# Fitting a minibinder to a Streptomyces ANTAR domain protein

How does a small protein grip a helical surface where greasy side chains lie among charges? It must cover the hydrocarbon without stranding polar groups that lose their water. That was the problem posed to a 91-residue minibinder by this ANTAR domain-containing protein from Streptomyces. All structures and outcomes here were computed, and none was checked at the bench.

Target: MAMSDVDVLDAKRLTVHLKVLCGVASLLEVVTDLDTVEWLLQLAKRNAELAAFHARRVLVHLDDQGEEET

Starting binder: MKSPKEVIREVVKELPEDIAEHFEEFIAALEEEEDSEIVEELKIIILIGLLKFYQKSSNDEDKRVIKRAISRLYSALSPEGKEKVEKFFSQ

Modelled complex:
Amino acid sequence: MAMSDVDVLDAKRLTVHLKVLCGVASLLEVVTDLDTVEWLLQLAKRNAELAAFHARRVLVHLDDQGEEET
Amino acid sequence: MKSPKEVIREVVKELPEDIAEHFEEFIAALEEEEDSEIVEELKIIILIGLLKFYQKSSNDEDKRVIKRAISRLYSALSPEGKEKVEKFFSQ
Repeated sequence: MAMSDVDVLDAKRLTVHLKVLCGVASLLEVVTDLDTVEWLLQLAKRNAELAAFHARRVLVHLDDQGEEET
Repeated sequence: MKSPKEVIREVVKELPEDIAEHFEEFIAALEEEEDSEIVEELKIIILIGLLKFYQKSSNDEDKRVIKRAISRLYSALSPEGKEKVEKFFSQ
């Protein structure tokens, strides 16, 4: 079974958002300024939400391959 | 003319190792990303991180290196990216 071009794009976006999240976590280890910590946490939340979105799209495509309703 | 990704790699490569390590995952994300909007956003994140390292550093040599990196990265931002950074620090 081959992945579609859409599945590949979603997998790439998922990976990008996870790497950004890891980078944000690394910055949070050393940043102590409250305004910047808040900004980094919002950035982490946004990237986690986008990662979940792209992961869900991949899972929906896999589930659709297994069953269709008409 | 150097691509935005090449500028970012050069900037991070010149940083002290203990500072540069905090940007490694952002560099890895850039290598896999083709969307110019996301690349611009990553430049902004790295720039803000560098500004905080500049404020935190007590070493004059590190400050000089970080300041140069900030200047190069800011110059590589699009007009829209520059506006976003200026709004972030003007509020």

Every substitution was in the binder, and each mutant was compared with the parent, the best design so far.

## 1. A28V+K56M

A28V+K56M was predicted to weaken binding. In the parent, A28 lay against target K19, and K56 hydrogen-bonded to the backbone of target V30. Valine is bulkier and methionine's side chain cannot donate that bond, but without a reliable mutant pose, either explanation was conjecture.

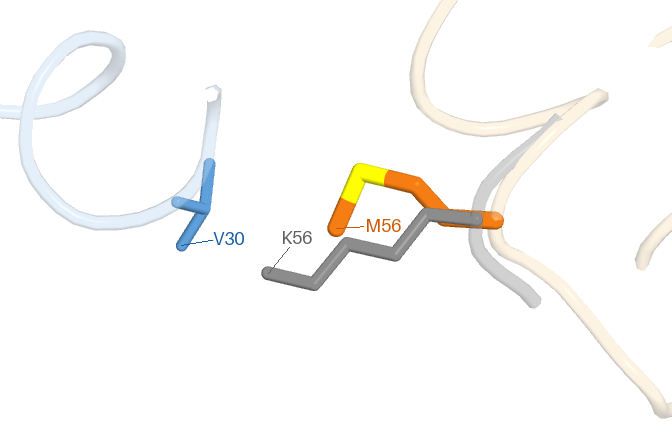
K56M near target V30, with the old side chain gray, the new one orange and target residues blue. The close-ups each come from a single predicted structure, whose polar contacts are dashed; the text counts only contacts that most of the models share.

## 2. E25R+K52Y

Predicted affinity fell sharply with E25R+K52Y. E25 had touched target C22, while K52 had formed a salt bridge with target D33 and a hydrogen bond to T36. The mutant could not be placed confidently; losing lysine's charge may have contributed.

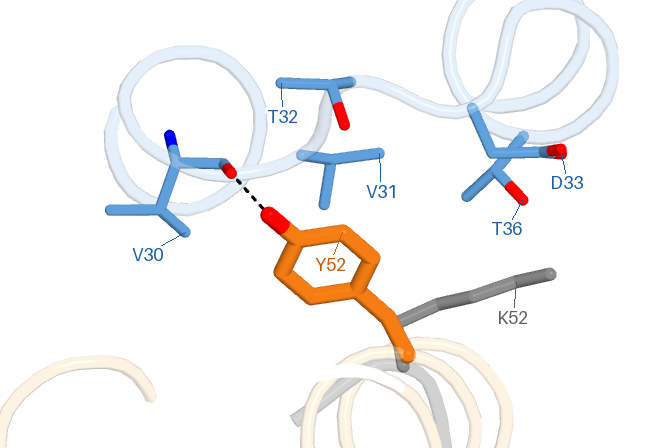
K52Y beside target V30, V31, T32, D33 and T36.

## 3. E25H+I38W

For E25H+I38W, predicted binding was much weaker. These positions had met target C22 and R13, respectively. Tryptophan might have crowded the space isoleucine occupied, though no dependable pose emerged to show it.

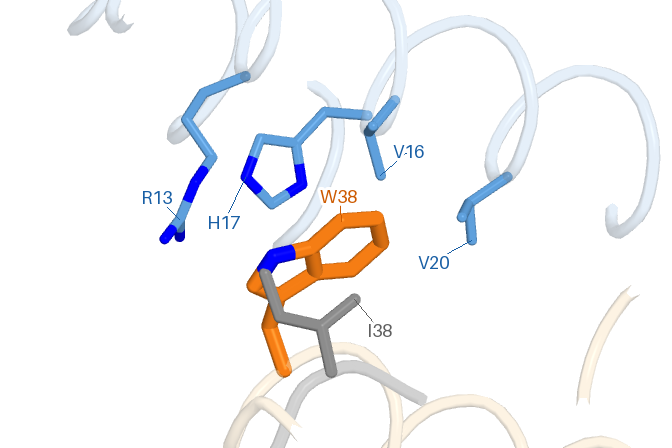
I38W overlaid on the parent's pose, with target R13, V16, H17 and V20.

## 4. I48K+F88W

I48K+F88W greatly reduced predicted binding. Both original side chains had rested on target W39. Bringing a charge and a larger ring to that indole could have spoiled the packing, but the mutant's placement was uncertain.

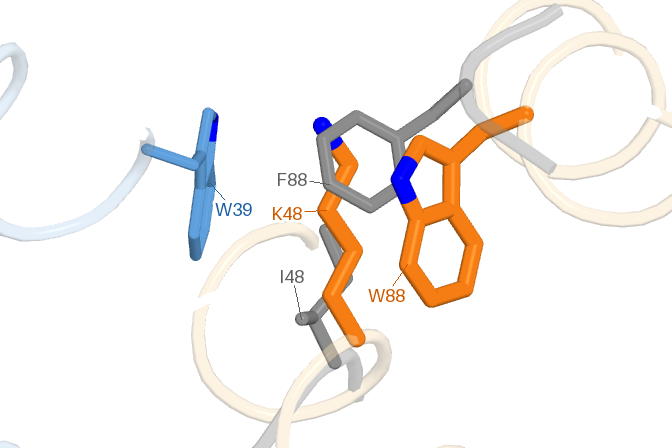
F88W and I48K overlaid on the parent's pose, around target W39.

## 5. D35A+E41Q

With D35A+E41Q, predicted affinity dropped steeply. D35 had formed a salt bridge with target R13, whereas E41 only grazed target L43. Two negative charges disappeared together, and no trustworthy complex remained to separate their roles.

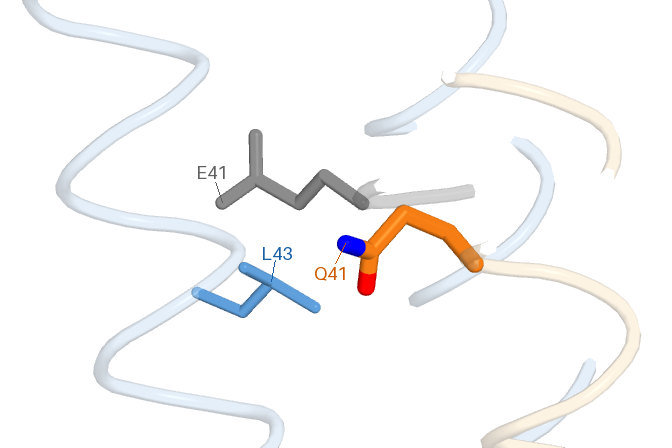
E41Q overlaid on the parent's pose, near target L43.

## 6. E41D+K56M

Predicted binding was weaker for E41D+K56M, whose pose was also unresolved. Aspartate kept the charge near target L43 on a shorter arm. Methionine again removed the donor to target V30's backbone, a possible shared cause with the first mutant.

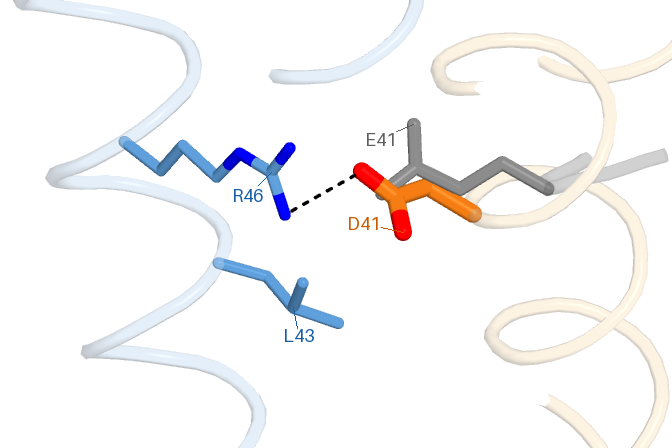
E41D beside target L43 and R46.

## 7. E25K+F26M

E25K+F26M lowered predicted affinity. The parent's F26 covered target V20, G23, V24 and L27, and flexible methionine might fill that patch less well. The charge beside target C22 was reversed too, however, and the new contacts could not be established.

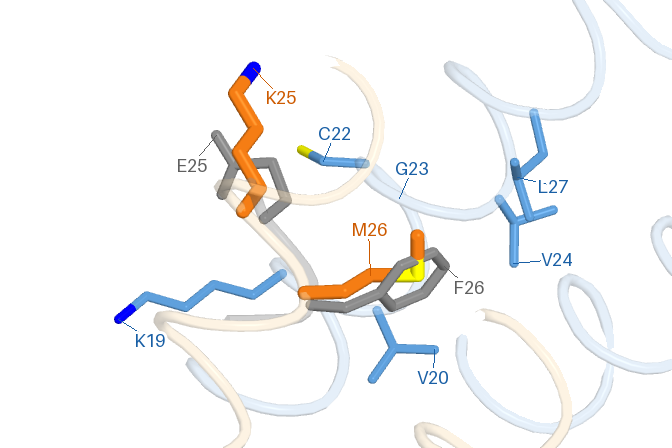
F26M and E25K facing target K19, V20, C22, G23, V24 and L27.

## 8. F26I+D35E

F26I+D35E was predicted to weaken binding considerably, and gave no convincing pose. Isoleucine kept the hydrophobicity but lacked the flat face that had covered target G23. Glutamate lengthened the acid that had paired with target R13, perhaps disturbing its geometry.

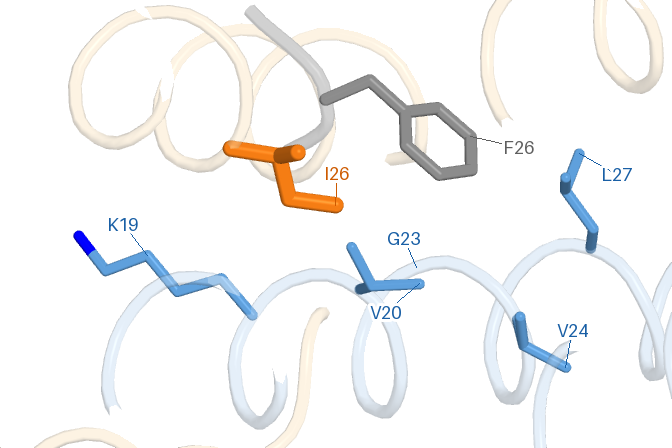
F26I facing target K19, V20, G23, V24 and L27.

## 9. K56S+F88Y

Predicted binding was reduced by K56S+F88Y. Serine may have been too short to reach target V30's backbone, while tyrosine added a hydroxyl to the ring that had contacted target W39. The binding geometry remained undetermined.

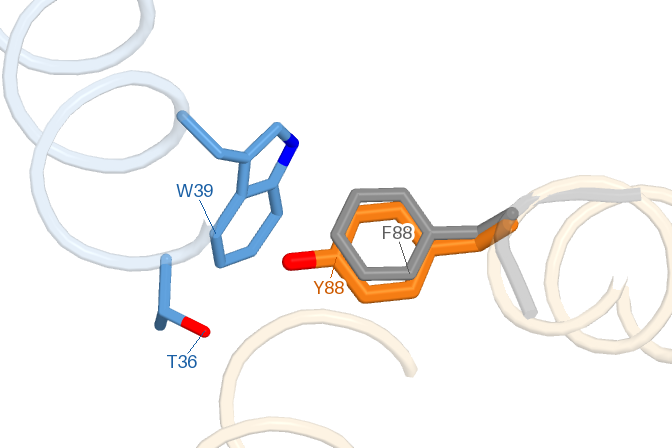
F88Y overlaid on the parent's pose, near target T36 and W39.

## 10. F26H+A29L

F26H+A29L brought a large decrease in predicted affinity. Histidine offered the target's hydrophobic patch a smaller, more polar ring, and leucine enlarged a residue that had just brushed target V16, K19 and V20. Either could have contributed; no pose was credible.

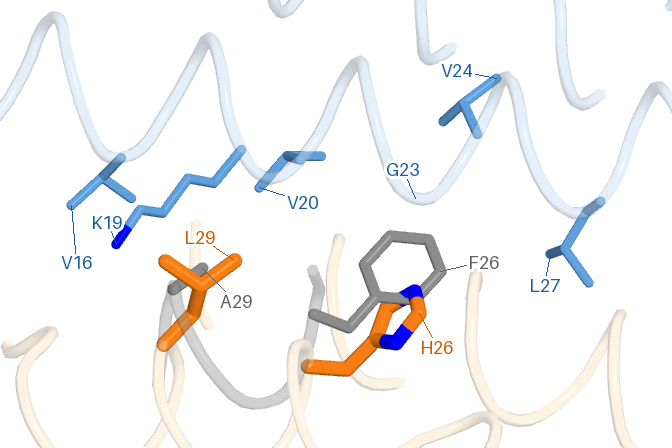
F26H and A29L opposite target V16, K19, V20, G23, V24 and L27.

## 11. F23Y+E33K

Predicted binding was far weaker with F23Y+E33K. F23 had leaned on target L27, and E33 had touched target V16 and paired with R13. Lysine might repel that arginine, although the mutant was not placed well enough to tell.

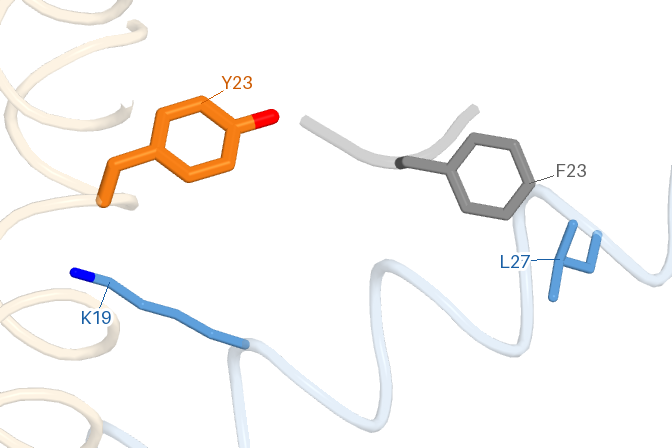
F23Y overlaid on the parent's pose, near target K19 and L27.

## 12. F26Q+I45V

F26Q+I45V cut predicted affinity substantially and left the pose in doubt. Glutamine put a polar amide where phenylalanine had met hydrocarbon, and valine shortened a side chain spanning target W39 and L43. Both plausibly reduced hydrophobic coverage.

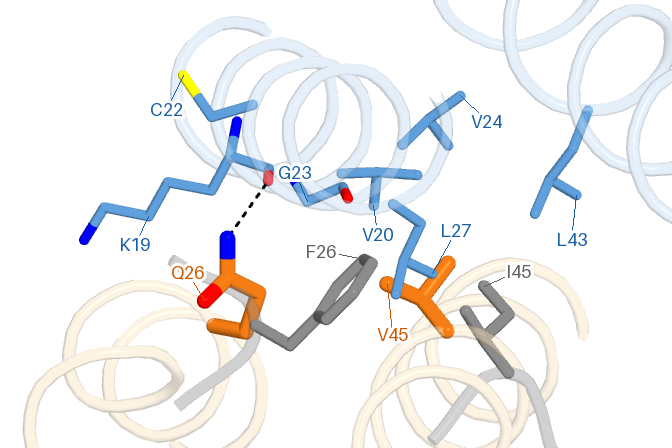
F26Q and I45V with target K19, V20, C22, G23, V24, L27 and L43.

## 13. E21K+I48V

E21K+I48V was predicted to strengthen binding greatly, and became the parent. Position 21 had no persistent target contact before or after, and V48 touched target W39 as isoleucine had. The contacts did not explain the gain; a better fit or altered overall charge were both possible.

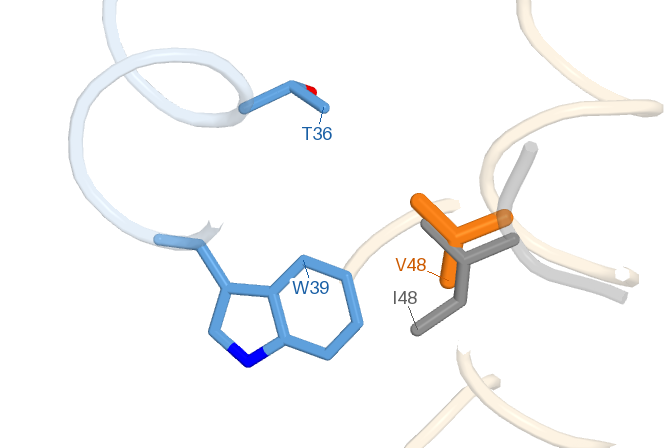
I48V beside target T36 and W39.

## 14. E25H+E32D

Predicted affinity increased with E25H+E32D, and both substitutions were carried forward. H25 retained target C22 and added G23. D32 preserved the salt bridge to target K19 but no longer touched T15. Elsewhere, binder A28's backbone gained a hydrogen bond to target K19 and binder I38 reached target V16, while binder H22 lost its hydrogen bond to target S26.

Histidine's broad ring may have suited the exposed glycine. Its earlier showing in mutant 3 came with a different partner and parent, so neither result isolated it.

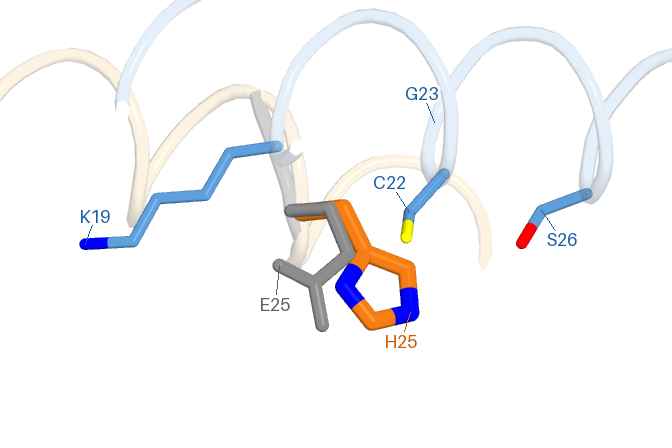
E25H beside target K19, C22, G23 and S26.

## 15. L42N+K52R

L42N+K52R decreased predicted affinity, so the parent stayed. N42 skimmed target V20 as leucine had. R52 kept the salt bridge to target D33, the hydrogen bond to T36 and the contact with V31, but shifted some packing from T36 to D33. Binder A28's hydrogen bond to target K19 vanished. Asparagine, a poor helix former, may also have unsettled the binder.

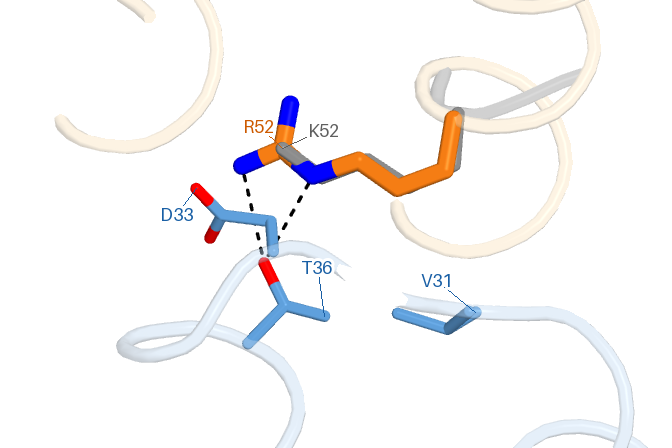
K52R beside target V31, D33 and T36.

## 16. E33T+S57E

Predicted binding improved with E33T+S57E, which was retained. T33 touched target V16 as glutamate had, and position 57 still made no lasting contact. Binder F53 gained packing on target L27, while the A28 hydrogen bond to target K19 and the D35 salt bridge to target R13 were lost. Hydrophobic contact may have outweighed those polar links.

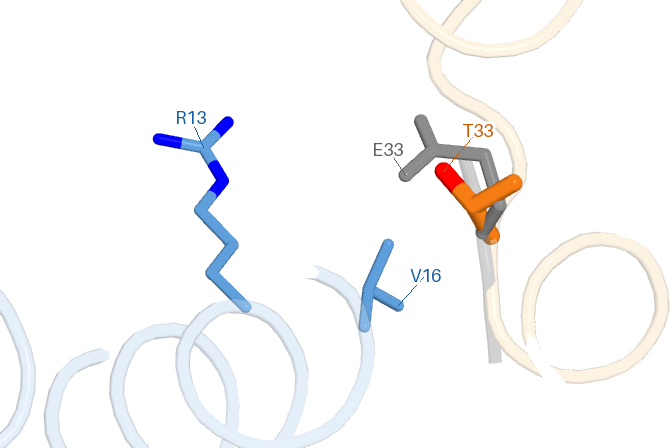
E33T near target R13 and V16.

## What this target wants

The best design carried E21K+E25H+E32D+E33T+I48V+S57E, with a confidently modelled interface and much stronger predicted binding than the start.

Final binder: MKSPKEVIREVVKELPEDIAKHFEHFIAALEDTEDSEIVEELKIIILVGLLKFYQKESNDEDKRVIKRAISRLYSALSPEGKEKVEKFFSQ

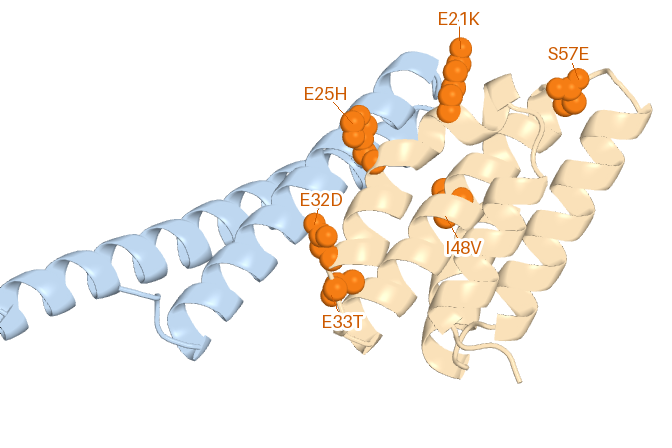
The final complex, with the target pale blue, the binder pale orange and substituted side chains as orange spheres.

The predictions favored covering two hydrophobic regions. Binder F26 spanned target V20, G23, V24 and L27, flanked by binder H25 on target C22 and G23, and binder F53 and H22 on target V30. Binder I44, I45, V48 and F88 surrounded target W39. These sites suited rings and compact aliphatic side chains.

At the edges, the favored design set small residues at 28 and 29 and an acid at 32 against target K19. Binder T33 and I38 met target V16, and binder K52 lay along target V31 and T36. Salt bridges to target R13 were absent from the final interface.

The predictions argued against replacing binder F26, K52 or K56, enlarging positions 28, 29 or 38, or adding charge or bulk beside target W39. Because substitutions always came in pairs, each warning remained an inference.